Target, a DUF6993 domain-containing protein from Microbacteriaceae (possibly one domain of it): MVANGTAEQEKPFFDQVNGKLFASNGSANGRDIIDNLVASGFVKADMQVTPDKTSIGGNADSILFSVKIGDSCLLGQHGGAGYESSVQKALANGTCLIGKTRPIDW
Starting binder, a 92-residue minibinder: GEVYRLSVRDLEDPSGKPIFELEIRDPNMTFLEALKEAARQNEKFREIYDEVIDELKEQLTDEELKNLKVIFFPLGNFEKRNLRIEFTVERQ

Predicted starting complex, target first:
């Protein structure tokens, strides 16, 4: 992990941390993803994640997650199509994900 | 390369099959353009389109709503009424 690094500088490490998790646990849920990022040194308070389940209780096709670093976001998607990530500018409202997110309350 | 997909599912449909899918390979397609195409092609989504747009305006500036490209900023998922809208990315 690069101390005080930008989102672009941290992206290779972000991908390594996530890739290792998904290689060992392809069914990792949002809590697993967030806990793994926290254990790796990313700041929990700067994260967002989408729910594991749809409103009717079925599994979501994918889980989106993010870490905000400065005015930028590390974005990840994991699900049936695999893992993908990008670095993007944070939205004007200061967040990283569009749509419904769940509280990170653990 | 990367392929982006907009899917719309009716959560009350036990098959789980999307009622609409759009495969997006145009690097310049915006998410708004993708949503408009879904509304053009699918009557159930068209019925909730304005509600989806109103919710997006709560999260996005007008400039962001008009200009965010699917390939650069994948959207999270939305549920309105019984419909679930997802944007996903797959590397092929």
């Amino acid at each position: 992990m690069v101390a005080n690094g930008t989102a672009e500088q941290e992206k290779p490490f972000f991908d390594q941390v996530n890739g290792k998790l998904f290689a060992s646990n392809g069914s990792a849920n949002g809590r697993d993803i967030i806990d793994n990022l926290v254990a790796s040194g990313f700041v929990k308070a700067d994260m967002q994640v989408t729910p594991d389940k749809t409103s009717i209780g079925g599994n979501a096709d994918s889980i989106l997650f993010s870490v905000k670093i400065g005015d930028s976001c590390l974005l990840g998607q994991h699900g049936g199509a695999g893992y993908e990530s990008s670095v993007q500018k944070a939205l004007a409202n200061g967040t990283c994900l569009i749509g419904k997110t769940r509280p990170i309350d653990w | 390369g990367e392929v982006y997909r907009l899917s719309v599912r009716d959560l009350e449909d036990p098959s789980g099959k999307p009622i609409f899918e759009l495969e997006i390979r145009d690097p310049n397609m915006t998410f708004l353009e993708a949503l408009k195409e879904a509304a053009r092609q699918n009557e159930k989504f068209r019925e909730i389109y304005d509600e989806v747009i109103d919710e997006l305006k709560e999260q996005l500036t007008d400039e962001e709503l008009k200009n965010l490209k699917v390939i650069f900023f994948p959207l999270g998922n939305f549920e309105k009424r019984n419909l679930r809208i997802e944007f996903t990315v797959e590397r092929q």

The structures and outcomes described here are computed, not measured: the effect of each sequence change is inferred from how a structure prediction model rates the interface.

The site on the target combines strands, including S62, L64, L75, Q77 and the stretch from Y83 to K89, with loops around T50 to D61, A81 to G82 and L91 to K100. It offers nonpolar side chains (I56, L64, L75, L91, I98), acidic ones (D61, E84), a basic one at K100, and exposed backbone. In the starting model, binder R9 forms a salt bridge with target D61 and binder R91 another with target E84. Binder F73 and F78 cover target I98, and binder E79 hydrogen-bonds to target S55.

The first step tests Q59L+P74E+F78L on the starting design. Q59, in helix 2, hydrogen-bonds through its backbone to target N93 and through its side chain to the backbone of G99; P74, in a loop, only grazes S86; F78, in strand 3, packs against I98 and G99. The combination is a large predicted loss, and the starting design remains the incumbent. L59 now rests on I98 and E74 gains contact with L75 and I98, but L78 has no steady target contact. Replacing an aromatic ring with a smaller side chain may contribute, though the three changes cannot be separated.

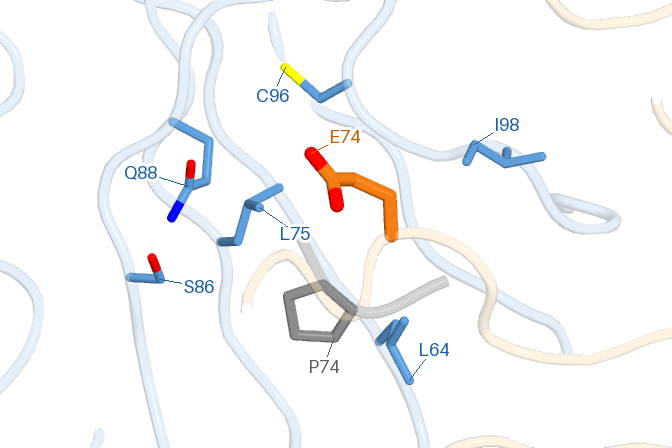
Close-up of P74E near target residues L75, S86 and I98, with the old side chain in gray, the new one in orange and the target's residues in blue. Dashes in these pictures mark polar contacts in a single prediction; the text goes by what most predictions agree on, which may be fewer bonds.

Step 2 combines L11A+N77V+R91Y. L11, in a loop, packs on target T54 and I56; N77, in strand 3, pairs backbone to backbone with K100; R91, near the C-terminus, contacts E84 through a backbone hydrogen bond and a salt bridge. Computed binding goes up clearly, and all three substitutions carry forward into a new incumbent. A11 keeps its packing and adds a backbone hydrogen bond to T54, V77 reaches L64 while still pairing with K100, and Y91 keeps only the backbone bond to E84. Valine's nonpolar side chain plausibly suits L64 better than asparagine's polar one, but no single change can claim the gain.

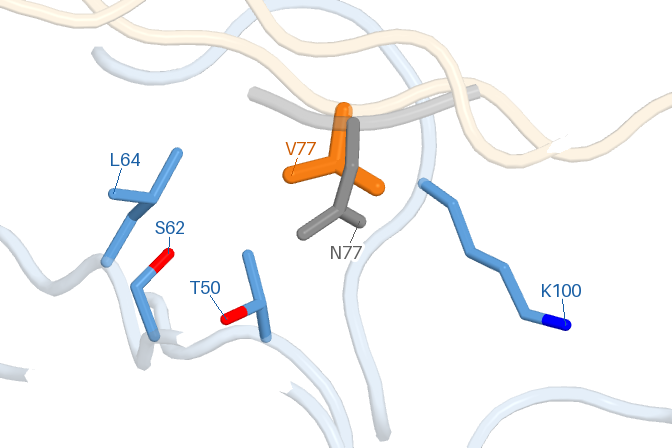
Close-up of N77V beside target residues T50, L64 and K100.

Step 3 applies R9V+A11P+F73P. In the incumbent, R9 on strand 1 forms a salt bridge with target D61, A11 makes its backbone hydrogen bond to T54, and F73, in a loop, packs broadly over Q88, A90, L91, C96, L97 and I98. Together the substitutions are expected to hurt badly, so the incumbent stands. V9 and P73 each keep only marginal contact, and P11 still packs on T54 and I56 without the backbone bond. Valine has no charge with which to answer D61, a likely part of the loss.

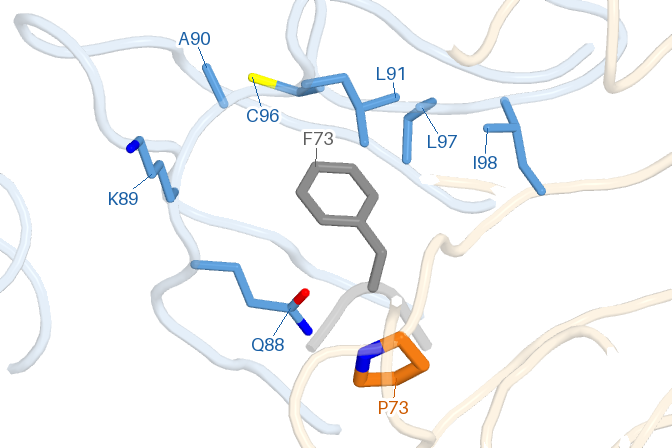
Close-up of F73P near target residues Q88, L91, C96 and I98.

Step 4 is the single substitution R84I. R84, on strand 4, packs on target A60, forms a salt bridge with D61 and hydrogen-bonds to the backbone of S62. The prediction is essentially unchanged, and the incumbent is kept. I84 gives up all of those contacts and packs on T54 instead. The contacts do not show why losing a salt bridge costs so little here.

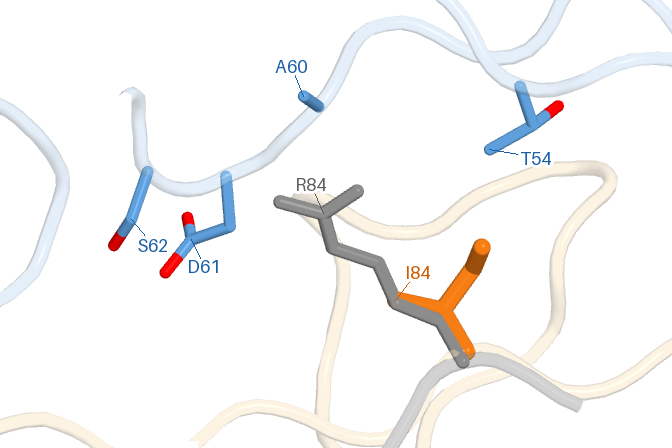
Close-up of R84I near target residues T54, A60, D61 and S62.

Step 5 makes F72N+F78H+F87I. Loop residue F72 grazes target Q88, F78 packs on I98 and G99, and F87 on strand 4 lightly touches L64 and I98. This set is predicted to destabilize the complex strongly; none of it is retained. N72 gains hydrogen bonds to Q88, yet H78 has no steady contact and I87 merely brushes Q77. Histidine is more polar than phenylalanine and probably suits the nonpolar I98 less well, although the trio hides each share.

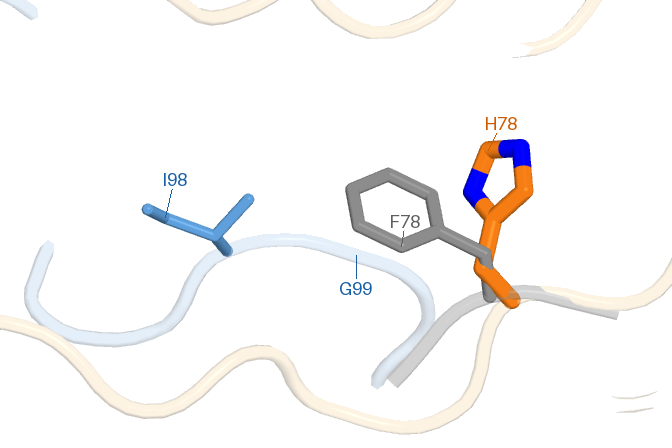
Close-up of F78H near target residues I98 and G99.

Step 6 brings L68I+E79R+E90A. L68 lightly touches target L91; E79, on strand 3, forms a salt bridge with K100 and hydrogen bonds to S55; E90, in a loop, packs on A81. Computed binding goes down sharply, leaving the incumbent in place. The modelled pose shifts, R79 only skims S55 and I56, and the other two new side chains make slight contacts. Reversing the charge at 79 sets arginine against the like charge of K100, a plausible contributor.

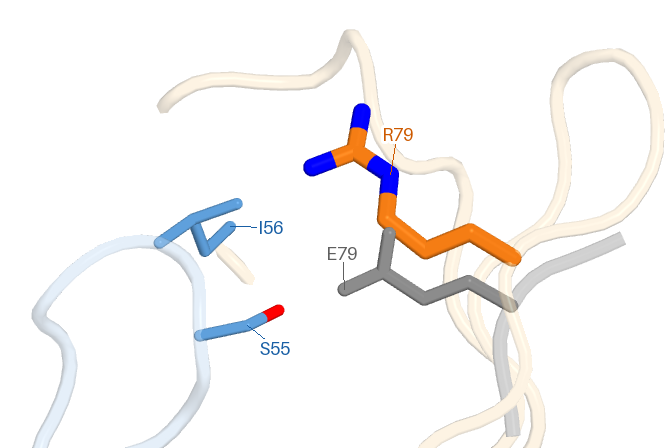
Close-up of E79R near target residues S55 and I56, with the old binder laid onto the new pose.

Step 7 tries F73L+L75A+F87W. F73 has its broad contacts from Q88 to I98, L75 in the neighboring loop packs on target L64, L75, G76 and Q77, and F87 lightly touches L64 and I98. The result is a clear predicted loss, and the incumbent is unchanged. L73 retains only I98, A75 retains L64 and gains backbone pairing with I98, and W87 hardly meets L64. Smaller nonpolar side chains at 73 and 75 probably cover less of the surface.

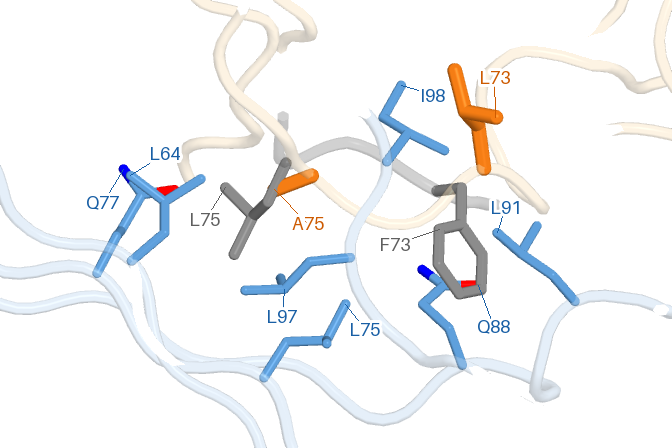
Close-up of L75A and F73L near target residues L64, L75, L91 and I98.

Step 8 changes one residue, P14K. P14 sits in a loop and packs on target G58, N59 and D61. The substitution is computed to be highly unfavorable, and proline stays. K14 finds no steady contact, even with acidic D61 nearby, and A11 also loses its backbone bond to T54. The longer, flexible lysine probably fits this spot less well than compact proline.

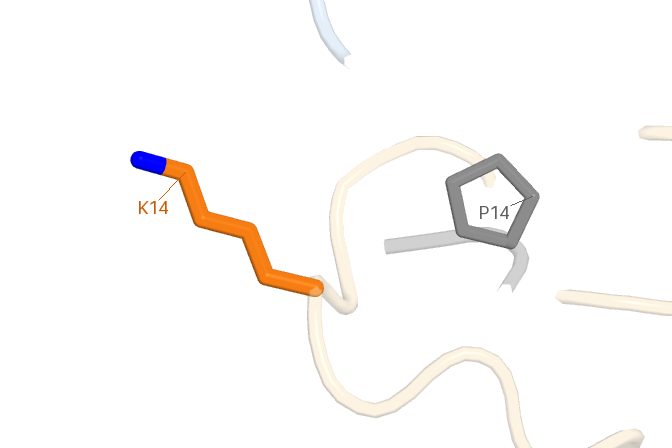
Close-up of P14K, with the old binder laid onto the new pose and no target residue close enough to be drawn.

Step 9 tests E86R+V89I+Y91F. E86, on strand 4, places a like charge near target D61; V89 makes a backbone hydrogen bond to Q77; Y91 makes one to E84. The trio is expected to hurt, and the incumbent holds. R86 gains a salt bridge with D61 and a hydrogen bond to S62, I89 keeps its backbone bond, and F91 packs on E84 without one. The favorable charge pairing at 86 leaves the overall loss unexplained.

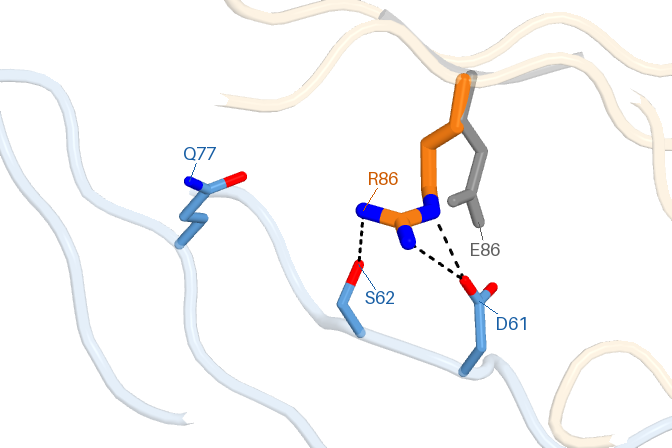
Close-up of E86R near target residues D61, S62 and Q77.

Step 10 joins F31Y+E55D+F73I. F31, in helix 1, packs on target I98; E55, in helix 2, grazes G99 and K100; F73 spans Q88 to I98. A predicted loss follows, plain in size, and nothing is carried over. Y31 and D55 have no steady contact, and I73 holds only L91. Isoleucine lacks phenylalanine's broad ring, which may account for some of the lost coverage.

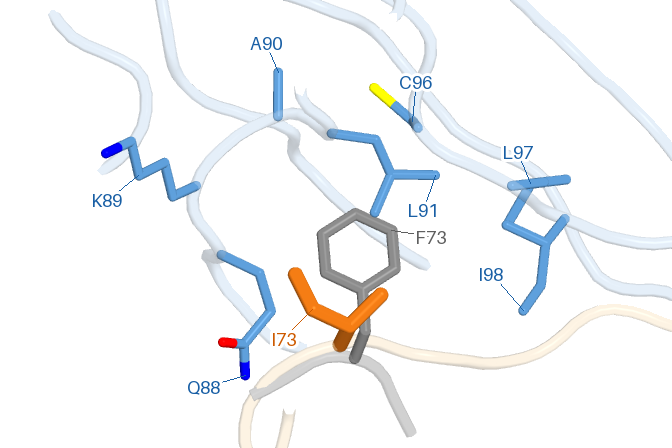
Close-up of F73I near target residues Q88, L91, C96 and I98.

Step 11 introduces G76W+F78N+V89K. G76, on strand 3, lightly touches target L64 and I98, F78 packs on I98 and G99, and V89 bonds through its backbone to Q77. The combination is computed to be unfavorable, and the incumbent survives. The pose shifts: W76 makes only light contact, N78 none that is steady, while K89 keeps the backbone bond and packs on E84. Polar asparagine is a likely poor match for I98, but its share is not isolated.

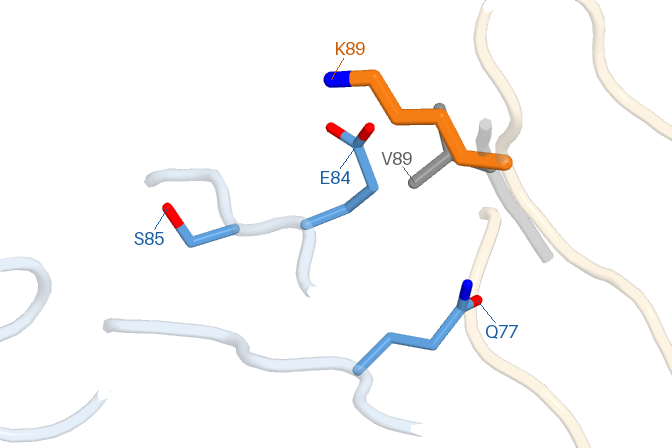
Close-up of V89K near target residues Q77, E84 and S85.

Step 12 pairs E55L and E79S with E90A. E55 grazes target G99 and K100, E79 bonds to S55 and K100, and E90 packs on A81. The set is predicted to destabilize the complex by a wide margin, so the incumbent remains. L55 and A90 have no steady contact, and S79 barely reaches S55. Serine is short and uncharged, so it cannot replace glutamate's salt bridge with K100, a probable part of the cost.

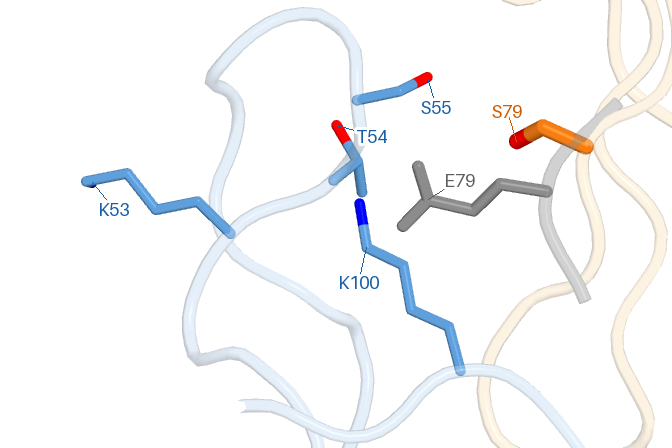
Close-up of E79S near target residues T54, S55 and K100.

Step 13 isolates E64Q. E64, in helix 3, hydrogen-bonds to the backbone of target A92 and packs on that residue. Despite the near-identical size, computed binding goes down by a large amount, and glutamate is kept. Q64 still packs on A92 but no longer makes the hydrogen bond. The loss of negative charge is the likeliest reason.

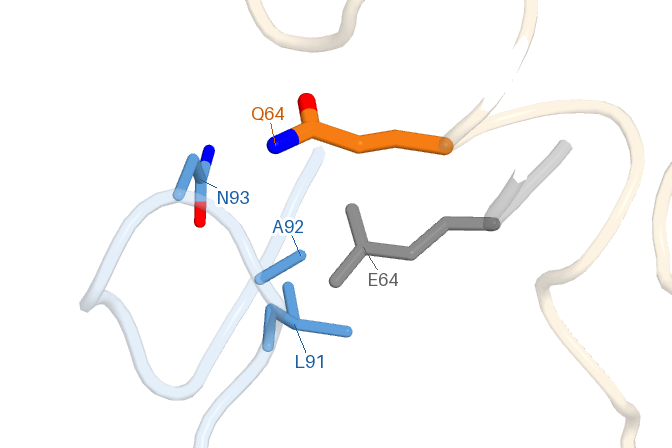
Close-up of E64Q near target residues L91, A92 and N93.

Step 14 applies E12W+S15H+P74M. Loop residue E12 packs on target I56, S15 grazes N59 and D61, and P74 lightly touches L75, S86 and Q88. This is a large predicted loss, and the incumbent persists. W12 still packs on I56, H15 has no steady contact, and M74 packs on L75. These local contacts do not explain the size of the drop.

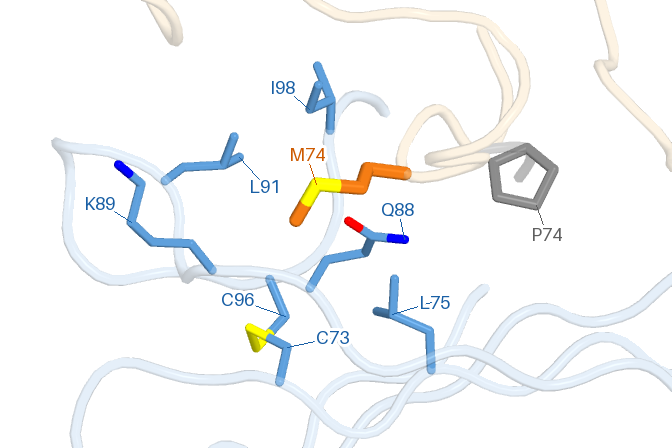
Close-up of P74M near target residues L75, S86-side neighbor Q88, L91 and I98, with the old binder laid onto the new pose.

Step 15 is E12D alone, at the loop position that packs on target I56. The substitution is expected to hurt severely, and E12 stays. D12 barely touches I56, and A11 loses its contacts with T54. Aspartate has the same charge but a shorter side chain, so reach is the probable difference.

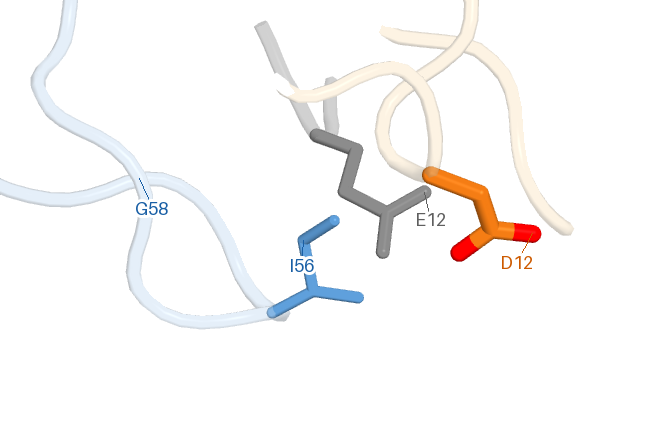
Close-up of E12D near target residues I56 and G58.

Step 16 makes V89L alone, on strand 4, where valine's only listed contact is its backbone hydrogen bond to target Q77. The substitution is predicted to stabilize the complex, a clear gain, and L89 joins the incumbent. It keeps the backbone bond and now packs on Q77, E84, S85 and S86. Leucine's larger nonpolar side chain plausibly covers more of this strand.

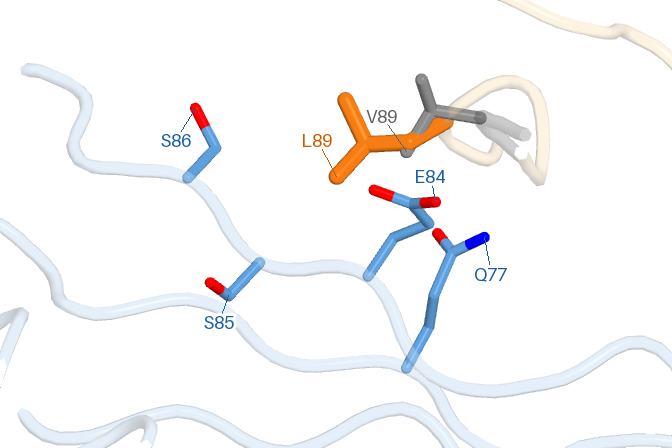
Close-up of V89L near target residues Q77, E84, S85 and S86.

Step 17 combines P14Y+F73T+F78M. P14 packs on target G58, N59, A60 and D61; F73 now makes a backbone hydrogen bond to Q88; F78 packs on I98 and G99. A large predicted loss results, and the incumbent is retained. Y14 only grazes I56, T73 barely meets Q88, and M78 keeps G99 but not I98. Bulky tyrosine probably fits poorly where proline sat, though the other changes may matter as much.

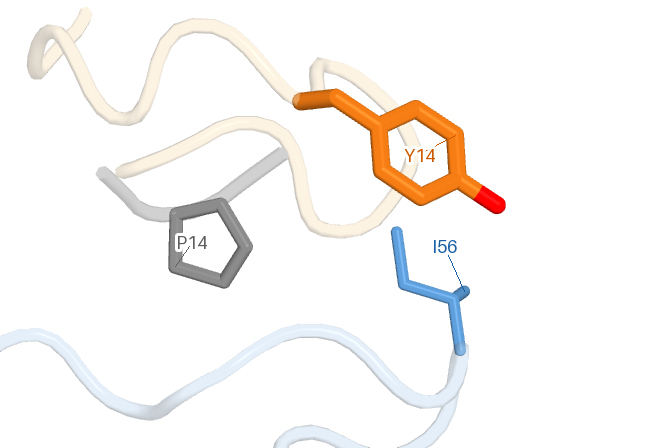
Close-up of P14Y near target residue I56, with the old binder laid onto the new pose.

The overall best is therefore the starting design with L11A+N77V+R91Y+V89L, and its predicted gain over the start is large.

Final binder: GEVYRLSVRDAEDPSGKPIFELEIRDPNMTFLEALKEAARQNEKFREIYDEVIDELKEQLTDEELKNLKVIFFPLGVFEKRNLRIEFTLEYQ

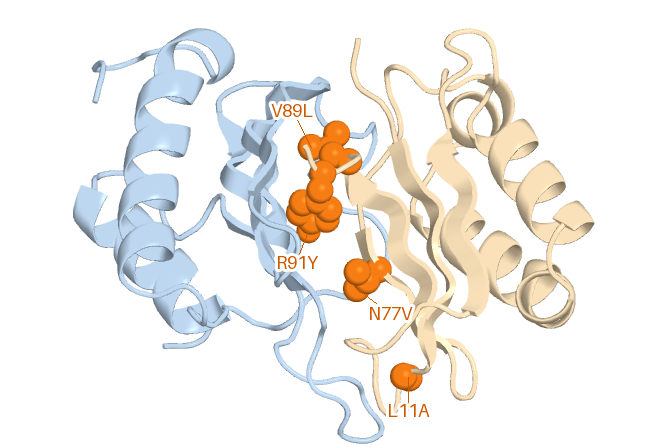
The whole final complex, with the target in pale blue, the binder in pale orange and the side chains that differ from the start as orange spheres.

The predictions favor a binder that meets this target with nonpolar cover, well-placed charge and backbone pairing together. The firmest lessons come from single substitutions. Position 64 wants glutamate, whose side chain bonds to the backbone of target A92; glutamine is not an adequate stand-in. Position 12 wants glutamate's reach toward I56, and shortening it to aspartate is costly. Position 14 favors compact proline against the G58 to D61 loop: lysine fails alone, and tyrosine fails in company. Position 89 favors leucine over valine, while isoleucine and lysine appear only in losing combinations.

Other lessons are more tentative. Phenylalanine at 73 and 78 seems worth keeping near I98, since every replacement tried there sits in a losing set, but none was tested alone. Glutamate at 79 suits S55 and K100; arginine and serine both lose those bonds, though E90A accompanies them each time. R9 offers a charge partner for D61, whereas R84 appears replaceable by isoleucine at little predicted cost. Alanine at 11, valine at 77 and tyrosine at 91 are favored as a group, with their separate shares unknown.

What to avoid, on these predictions, is placing polar or undersized side chains against I98, setting positive charge against K100, or crowding the loop at G58. A new contact is not enough by itself: E86R gains a salt bridge with D61 within a combination that still loses.